# Shaping an antibody against a fungal complex I subunit

The target is the 10.5 kDa subunit of NADH-ubiquinone oxidoreductase (respiratory complex I) from Neurospora crassa. The site spans a helical face, neighboring strands and adjoining loops, and mixes hydrophobic and polar side chains.

Target sequence: MSGRFAFNKGLKEVRFLFCQTGEHSAATRSFLLRNYPAMKKDNPATPILIRDASGTLPKVYARFEFGKEKSQSLEGLSDQQIEETVSSLVKNNS

Starting antibody Fv: VH: QVQLVQSGAEVKKPGSSVKVSCKASGGTFILVYTHWVRQAPGQGLEWIGRIFPFNDSTNYNQKFKGRATITADKSTSTAYMELSSLRSEDTAVYYCARINFSKPPSLDYWGQGTLVTVSS VL: QIQLTQSPSSLSASVGDRVTITCSASSSVSSLYWYQQKPGKAPKAWIYYTKKLASGVPSRFSGSGSGTDYTLTISSLQPEDFATYYCQQDYNLVWTFGGGTKVEIK

The two are predicted to dock like this:
């Protein structure tokens, strides 16, 4: 069930924001439980940061070389949609 | 399947400390809060505190401030709860519990409990 | 810290009875959880997010409520339902439990 995530060469960090208990973040939490080990194993030098706070809506950020940053809301997405969104964000700039 | 196995029962004297362990197998240890809950004989459930092993952040029930310390060892997937300055009213079964991060209605998991008896 | 008051503290009921347990919060919470505990066993998650049944929980159980007032209902009590039920809230990642409701055989 794990997706393969080969991070873009220029990717400097990935950050996940979510609520530890909120239902709106449940799919994001599930995605991380399933995929974090493989993401870290495949990209050991790239920090994967996890920020949780009560009431925080789920979102993912990718920071690239030269301070360039992209983000996407994960709110309302299914498990599959989250996988697609994260994969697109970390593999390329478009 | 996540399993939580706790250390064995302990008998302690007042004024001493106890450290209870909770080893997780299955699932991803660092991404799940570990909570500690106790239950005195014939009484209800009482939350002690929690840890997020990813960054070691903790939060405690104010009742236990200064006496409880919750830690985690990522290399062994084990959480610990230490309670100091023990009193007879600390006699209880101590549980660890983990909130399951998978999509609801996924269950949290509880350890089997550790009886700590404080008597002079 | 939010206080949870369960009512009743205990009840006696017969197989087939409809049972309702209430849980009142001292201030508004976003959702409520319920646990079932049998003697000598760890609690089991029973209802999440006010009304979602945990895996394996029979459909005779239901949860409802909002704000400060929440209920757990068993539509037709069965022998395996005799246990103590606890409500719990996790607002700001601080857990608070109700005092429990012991459901006993009449």
């Amino acid at each position: 069930m794990s997706g393969r995530f080969a991070f873009n060469k220029g990717l400097k960090e990935v950050r996940f924001l979510f609520c530890q208990t909120g239902e709106h973040s449940a799919a994001t939490r599930s995605f991380l439980l399933r995929n974090y080990p493989a993401m870290k194993k495949d990209n050991p030098a790239t920090p994967i940061l996890i920020r949780d706070a009560s009431g925080t809506l789920p979102k993912v950020y990718a920071r690239f070389e030269f301070g360039k940053e992209k983000s996407q809301s994960l709110e309302g997405l299914s498990d599959q949609q989250i996988e697609e969104t994260v994969s697109s964000l970390v593999k390329n700039n478009s | 399947q996540v399993q939580l196995v706790q250390s064995g029962a302990e008998v302690k004297k007042p004024g001493s400390s106890v450290k209870v362990s909770c080893k997780a197998s299955g699932g991803t240890f660092i991404l799940v809060y570990t909570h500690w809950v106790r239950q005195a004989p014939g009484q209800g459930l009482e939350w002690i505190g929690r840890i997020f092993p990813f960054n070691d952040s903790t939060n405690y029930n104010q009742k236990f401030k200064g006496r409880a310390t919750i830690t985690a060892d990522k290399s062994t997937s084990t959480a610990y709860m230490e309670l100091s300055s023990l009193r007879s009213e600390d006699t209880a079964v101590y549980y660890c519990a983990r909130i399951n991060f998978s999509k609801p209605p996924s269950l949290d998991y509880w350890g089997q409990g550790t009886l700590v008896t404080v008597s002079s | 810290q939010i206080q949870l008051t369960q009512s009743p503290s205990s009840l006696s009921a017969s197989v087939g009875d409809r049972v309702t347990i209430t849980c009142s919060a001292s201030s508004s919470v976003s959702s409520l959880y319920w646990y079932q505990q049998k003697p000598g066993k760890a609690p089991k998650a029973w209802i999440y997010y006010t009304k979602k049944l945990a895996s394996g929980v029979p459909s005779r159980f239901s949860g409802s409520g909002s704000g400060t007032d929440y209920t757990l209902t068993i539509s037709s009590l069965q022998p395996e339902d005799f246990a103590t039920y606890y409500c719990q809230q996790d607002y700001n990642l601080v857990w608070t439990f109700g005092g429990g409701t012991k459901v006993e055989i009449k």

Numbering is sequential along each chain. At the start, the heavy chain covers target Leu32, Leu33, Tyr36, Leu49 and Ile50, while the light chain meets target Thr21, Glu23 and Arg29. All structures and binding effects here are computed, and none has been tested by experiment.

## 1. Heavy p.Tyr33Ala

Heavy Tyr33, in CDR-H1, rests against target Gln20 and hydrogen-bonds to target Asp52. With alanine there, the design is predicted to bind more tightly and becomes the running best.

The alanine backbone hydrogen-bonds to target Gln20, heavy Arg50 forms a salt bridge with target Asp52, and heavy Phe52 reaches target Phe18. Removing the ring probably lets the loop settle closer and frees the aspartate for a charged partner.

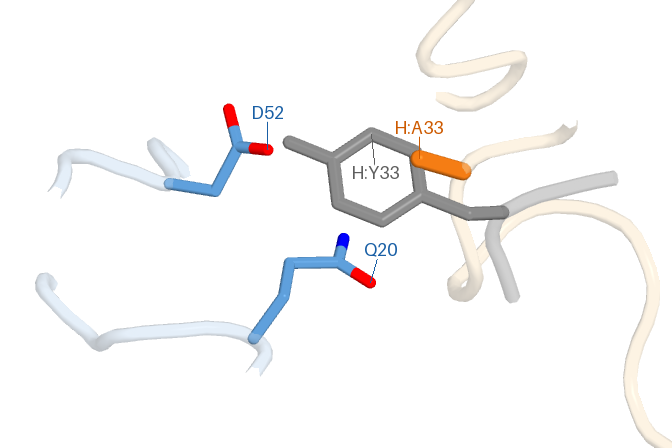
Heavy p.Tyr33Ala, with the old side chain in gray, the new one in orange, and target Gln20 and Asp52 in blue. Dashes in these pictures mark polar contacts in a single prediction; a bond that most other predictions lack is treated as absent in the text.

## 2. Heavy p.Phe52Asn

Heavy Phe52, in CDR-H2, lies against target Phe18, Ile50 and Asp52. Predicted affinity decreases sharply with asparagine.

The amide hydrogen-bonds to target Asp52 but gives up the ring's packing. A polar bond apparently cannot make up for uncovering this hydrophobic patch.

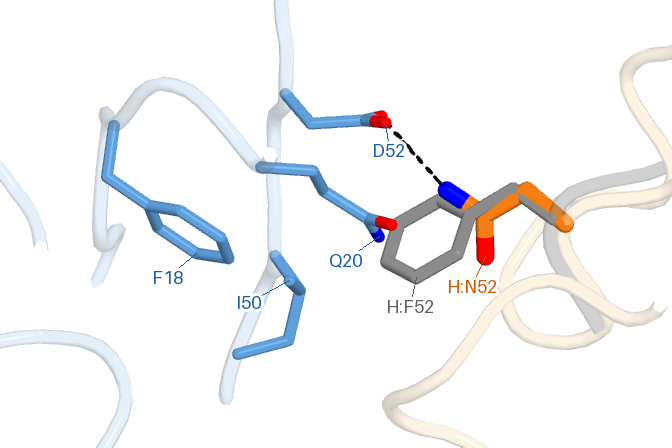
Heavy p.Phe52Asn beside target Phe18, Gln20, Ile50 and Asp52.

## 3. Heavy p.Val32Asn + light p.Leu93Lys

Heavy Val32, in CDR-H1, only grazes target Gln20, while light Leu93, in CDR-L3, sits against target Ala53. The pair leaves predicted affinity about the same and is not kept.

Heavy Asn32 remains marginal. Light Lys93 hydrogen-bonds to the backbone of target Asp52 and lies along that residue and target Ser54. Both replacements may be neutral, or their effects may cancel.

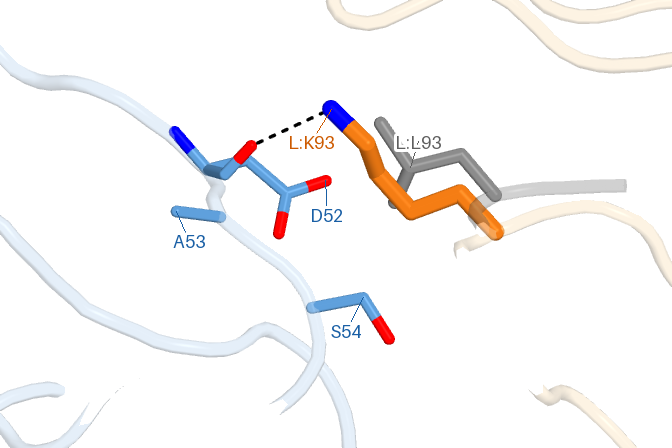
Light p.Leu93Lys with target Asp52, Ala53 and Ser54.

## 4. Heavy p.Ile99His + light p.Tyr33Ser

Heavy Ile99, in CDR-H3, brushes target Gln20, and light Tyr33, in CDR-L1, brushes target Thr21. Predicted binding is essentially unchanged, so the running best stays.

The histidine only skims target Gln20 and Thr21, and the serine finds no lasting partner. Added packing by CDR-H1 may offset the loss of CDR-L3 hydrogen bonds to target Thr21 and Ser54.

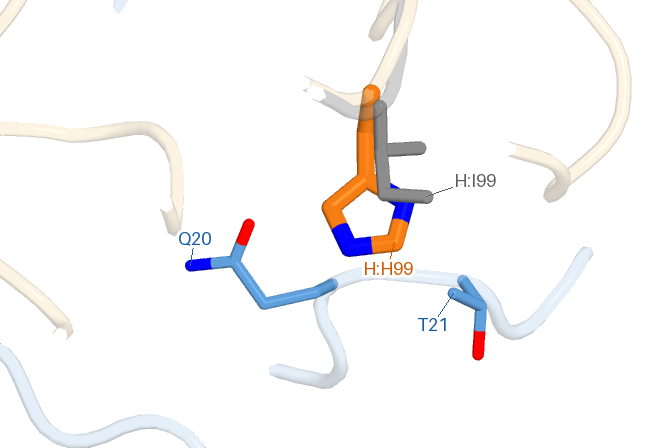
Heavy p.Ile99His near target Gln20 and Thr21.

## 5. Light p.Tyr91His

Light Tyr91, in CDR-L3, makes glancing contact with target Ser54. The histidine variant is predicted to bind about as well and is set aside.

Histidine is just as peripheral. Some packing shifts elsewhere, but neither ring seems to contribute much directly.

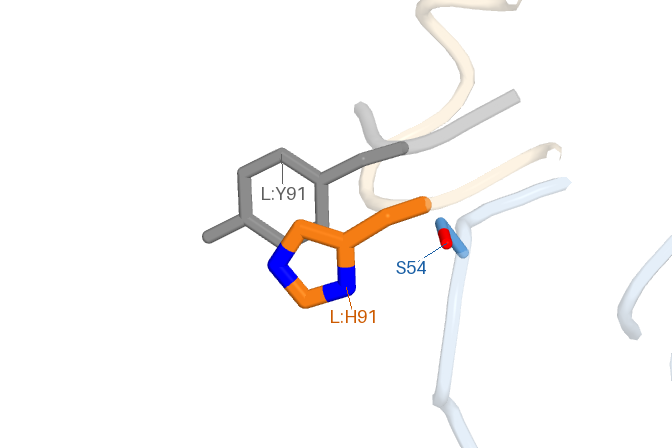
Light p.Tyr91His near target Ser54.

## 6. Light p.Leu93Asn

This step changes light Leu93 alone, where it leans on target Ala53. Predicted affinity increases, and asparagine joins the running best.

It keeps that packing and adds hydrogen bonds to the backbone of target Asp52 and Ser54, along with further bonds to that serine. Light Asp90 also gains a bond to target Ser54. A short amide likely suits this exposed backbone, whose polar groups a leucine side chain cannot satisfy.

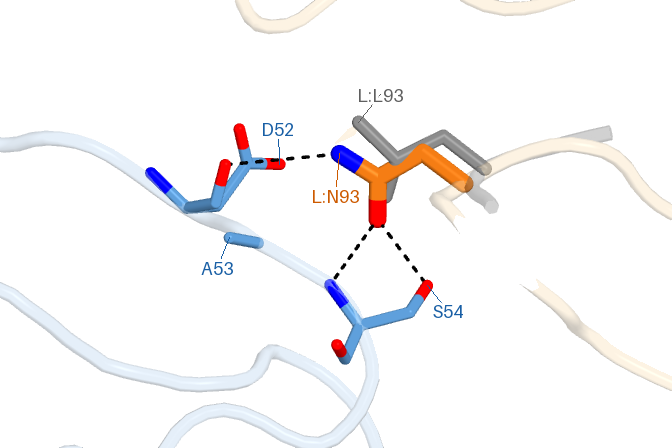
Light p.Leu93Asn with target Asp52, Ala53 and Ser54.

## 7. Heavy p.Val32Asn

Heavy Val32, at the fringe of target Gln20, now becomes asparagine by itself. The design is predicted to bind more weakly.

Direct contact stays faint, but heavy Phe101 leaves target Phe18 and light Asp90 loses its bond to target Ser54, while heavy Lys103 gains a salt bridge to target Glu23. Valine may help position the loops. In step 3, the different residue at light 93 could have masked this cost.

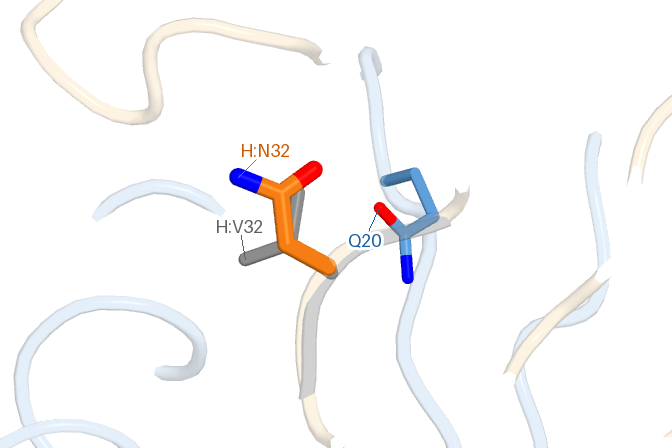
Heavy p.Val32Asn near target Gln20.

## 8. Heavy p.Val32Glu

The same heavy valine, scarcely in reach of target Gln20, is exchanged for glutamate. Predicted affinity decreases.

Glutamate gains no partner, and light Asn93 slips off target Ala53, as in step 7. The contacts explain little, though a polar residue may support CDR-H1 less well.

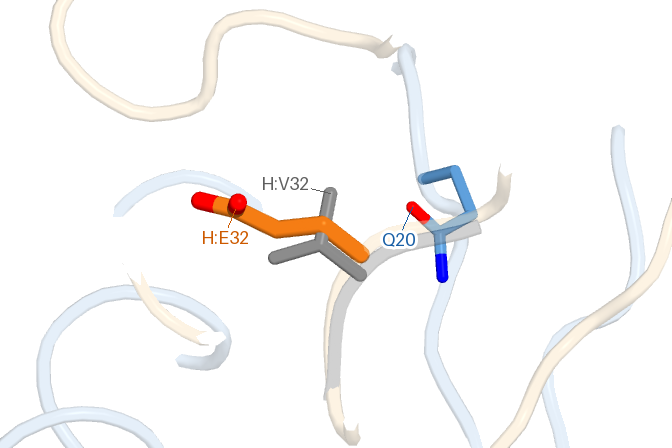
Heavy p.Val32Glu near target Gln20.

## 9. Heavy p.Pro105Ser

Heavy Pro105, in CDR-H3, nestles against target Gln20, Thr21 and Arg29. Serine makes no appreciable difference to predicted affinity, and proline stays.

Serine only grazes target Thr21, but heavy Ala33 and Ile99 now pack against target Gln20, and light Tyr49 against target Thr21. These neighbors seem to compensate.

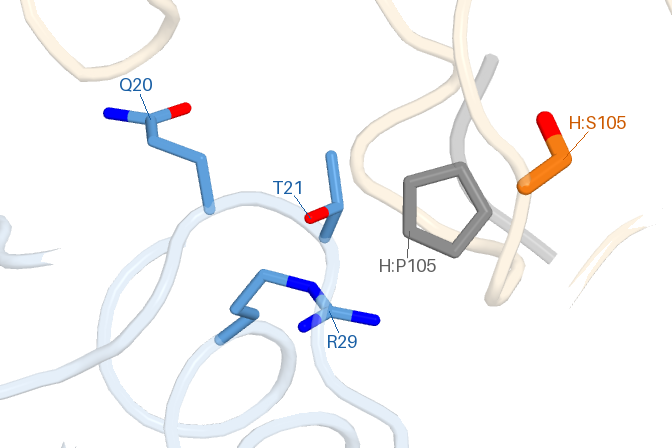
Heavy p.Pro105Ser with target Gln20, Thr21 and Arg29.

## 10. Heavy p.Phe54Tyr

Heavy Phe54, in CDR-H2, contacts target Tyr36, Leu49 and Ile50. With a hydroxyl added to its ring, the antibody is predicted to bind more weakly.

Tyrosine keeps those contacts and hydrogen-bonds to the backbone of target Ile48. However, heavy Leu31 loses its backbone bond to target Gln20, and heavy Phe101 leaves target Phe18. Accommodating the hydroxyl may shift the heavy chain at a net cost.

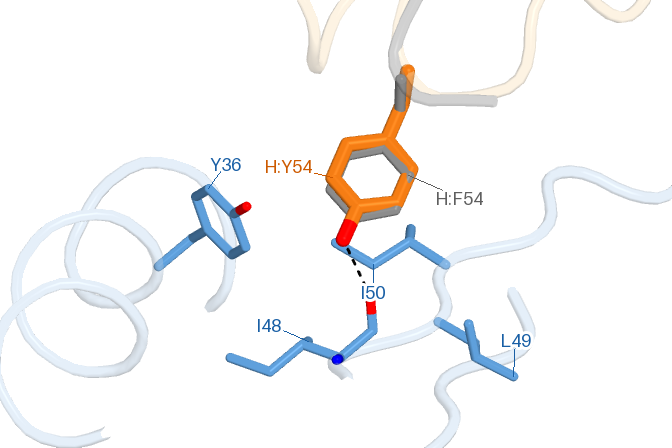
Heavy p.Phe54Tyr among target Tyr36, Ile48, Leu49 and Ile50.

## 11. Heavy p.Pro105Ala

Alanine takes the place of heavy Pro105 against target Gln20, Thr21 and Arg29. Predicted affinity holds roughly steady, and the replacement is not adopted.

Alanine still touches target Thr21, and the backbone of heavy Phe101 gains a hydrogen bond to target Arg29. As with serine, a small side chain appears sufficient.

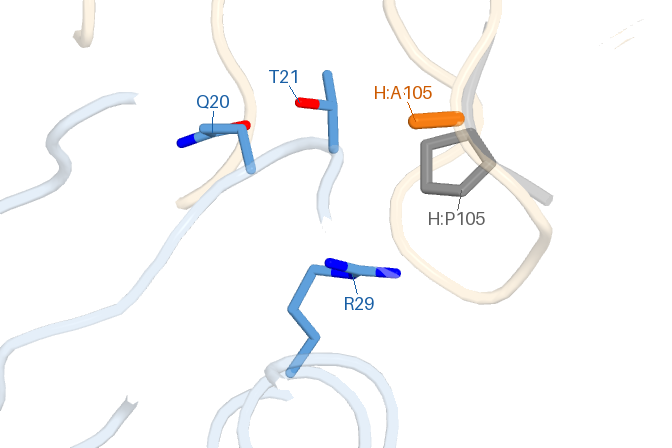
Heavy p.Pro105Ala with target Gln20, Thr21 and Arg29.

## 12. Heavy p.Phe52Asp

In the running best, heavy Phe52 covers target Phe18, Ile50, Arg51 and Asp52. The aspartate variant is predicted to bind far more weakly.

The complex cannot be modeled reliably, so its contacts are unknown. Loss of the ring is the likely cause shared with step 2, and a negative charge beside target Asp52 may add repulsion.

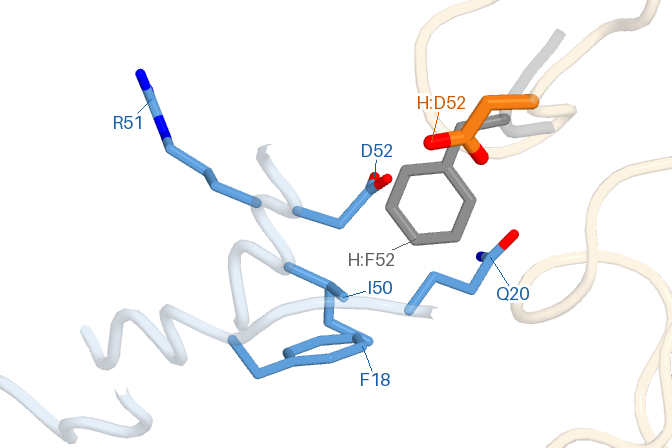
Heavy p.Phe52Asp with target Phe18, Gln20, Ile50, Arg51 and Asp52.

## 13. Heavy p.Pro105Tyr

This step puts tyrosine where heavy Pro105 meets target Gln20, Thr21 and Arg29. The result is a decrease in predicted affinity.

The ring contacts target Thr21, Glu23, Ala26 and Arg29, but heavy Leu31, Phe52 and Phe101 each lose some packing. Since small residues are tolerated, its bulk probably nudges other loops out of place.

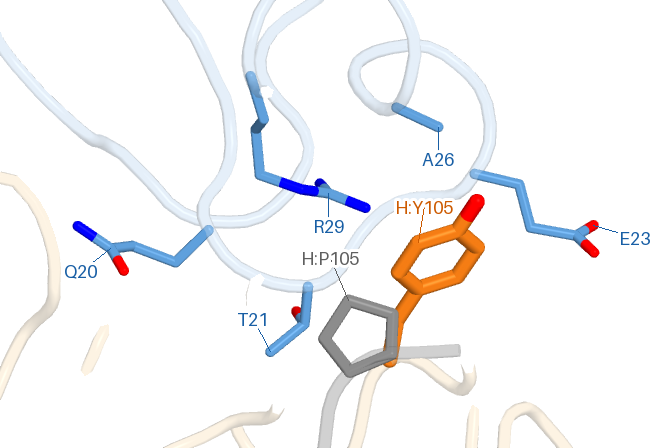
Heavy p.Pro105Tyr among target Gln20, Thr21, Glu23, Ala26 and Arg29.

## 14. Heavy p.Val32Ile + heavy p.Pro105Ile

Isoleucine replaces both heavy Val32, which skims target Gln20, and heavy Pro105, which touches target Gln20, Thr21 and Arg29. Predicted affinity decreases greatly.

Both new side chains land on target Leu33, and heavy Leu31 and Ala33 lose their backbone bonds to target Gln20. The antibody appears to sit differently on the target, and neither replacement can be blamed separately.

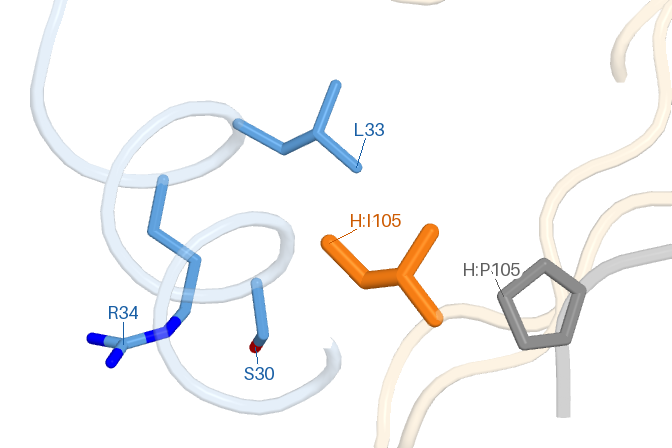
Heavy p.Pro105Ile, with the old binder laid onto the new pose, near target Ser30, Leu33 and Arg34.

## 15. Heavy p.Arg50Tyr

Heavy Arg50, in CDR-H2, forms the salt bridge to target Asp52. With tyrosine, the design is predicted to bind much more weakly.

Tyrosine hardly reaches the aspartate, and heavy Phe52 loses contact with target Phe18 and Arg51. The charge pair probably both attracts the target and keeps the nearby ring seated.

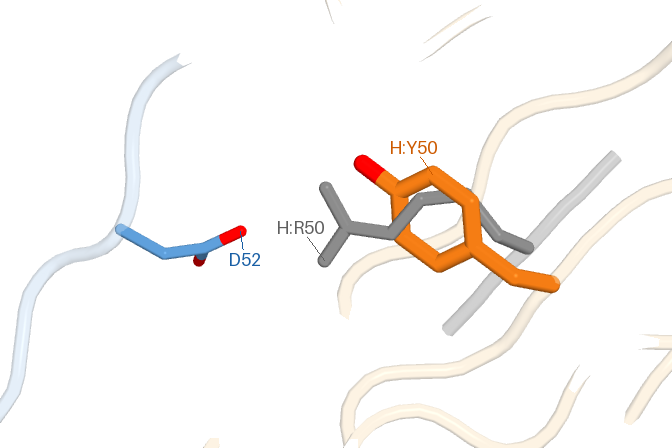
Heavy p.Arg50Tyr beside target Asp52.

## 16. Heavy p.Thr28Tyr

Heavy Thr28, in CDR-H1, rests on target Leu33. Predicted binding is about equal with tyrosine, so threonine remains.

The ring keeps that contact and extends to target Pro37, while heavy Phe52 loses target Arg51. Extra surface at this edge seems to bring little.

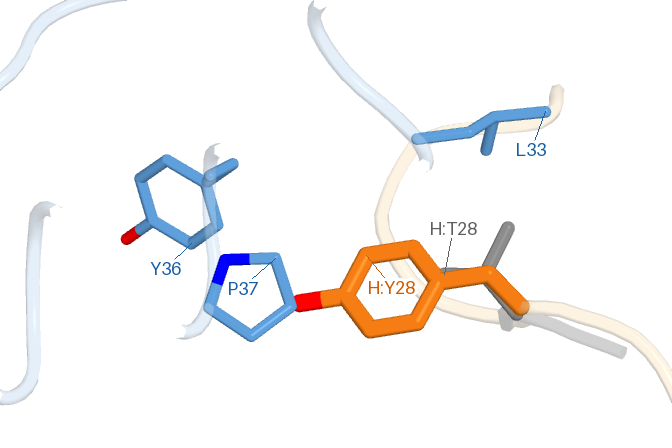
Heavy p.Thr28Tyr near target Leu33, Tyr36 and Pro37.

## 17. Light p.Asn93Gly

Light Asn93 hydrogen-bonds to target Asp52 and Ser54 and touches target Ala53. With glycine, predicted affinity probably decreases, although this is uncertain, and asparagine stays.

Only a faint contact with target Ser54 survives. The loss fits the idea that the amide helps hold this stretch of the target.

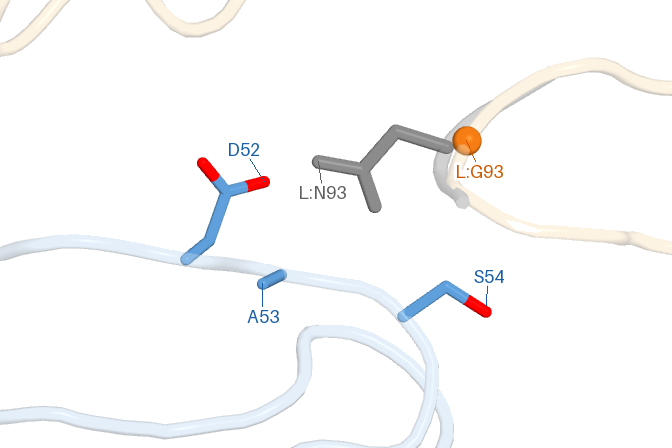
Light p.Asn93Gly with target Asp52, Ala53 and Ser54.

## 18. Heavy p.Ser102Leu + light p.Asp90Glu

Heavy Ser102, in CDR-H3, has no persistent target contact, while light Asp90, in CDR-L3, hydrogen-bonds to target Thr21 and Ser54. The double variant is predicted to bind more tightly, and both replacements are kept.

Leucine packs against target Ser30 and Leu33. Glutamate preserves the aspartate's bonds and adds packing against target Ser54. Covering more of the helix and lengthening the acid are both plausible gains, but this step cannot separate them.

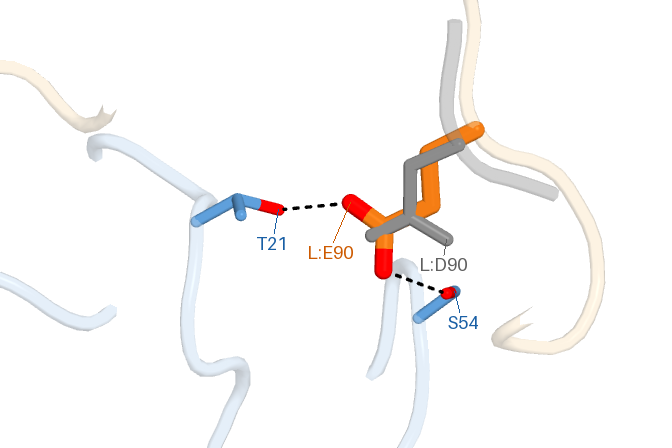
Light p.Asp90Glu with target Thr21 and Ser54.

## What this target wants from a binder

The best design overall carries heavy p.Tyr33Ala + heavy p.Ser102Leu + light p.Asp90Glu + light p.Leu93Asn. It is predicted to bind far more tightly than the start, and its interface is modeled with confidence.

Final sequences: VH: QVQLVQSGAEVKKPGSSVKVSCKASGGTFILVATHWVRQAPGQGLEWIGRIFPFNDSTNYNQKFKGRATITADKSTSTAYMELSSLRSEDTAVYYCARINFLKPPSLDYWGQGTLVTVSS VL: QIQLTQSPSSLSASVGDRVTITCSASSSVSSLYWYQQKPGKAPKAWIYYTKKLASGVPSRFSGSGSGTDYTLTISSLQPEDFATYYCQQEYNNVWTFGGGTKVEIK

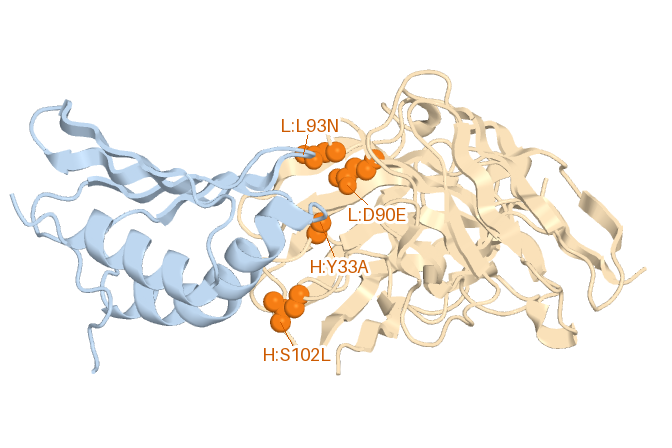
The final complex, with the target in pale blue, the binder in pale orange and the side chains changed from the start as orange spheres.

The predictions favor a hydrophobic center supplied by the heavy chain. Heavy Phe52 covers target Phe18 and Ile50, and heavy Phe54 meets target Tyr36, Leu49 and Ile50. Heavy Ile30, Leu31 and Phe101 extend this surface, although they are never varied. Beside it, the models prefer a positive charge at heavy 50, facing target Asp52, and a small residue at heavy 33, whose backbone can then reach target Gln20.

On the light chain, the predictions favor polar partners, notably a short amide at light 93 for target Ser54 and the nearby backbone. Light Tyr49 and Lys52, also unvaried, engage target Glu23. Glutamate at light 90 and leucine at heavy 102 are supported only as a pair.

The predictions argue against small polar residues at heavy 52, a hydroxyl on heavy Phe54, tyrosine in place of heavy Arg50, polar replacements for heavy Val32, and bulk at heavy 105, where proline, alanine and serine all serve. Across this site, a new contact tends to improve predicted binding only when the central packing and polar anchors stay in place.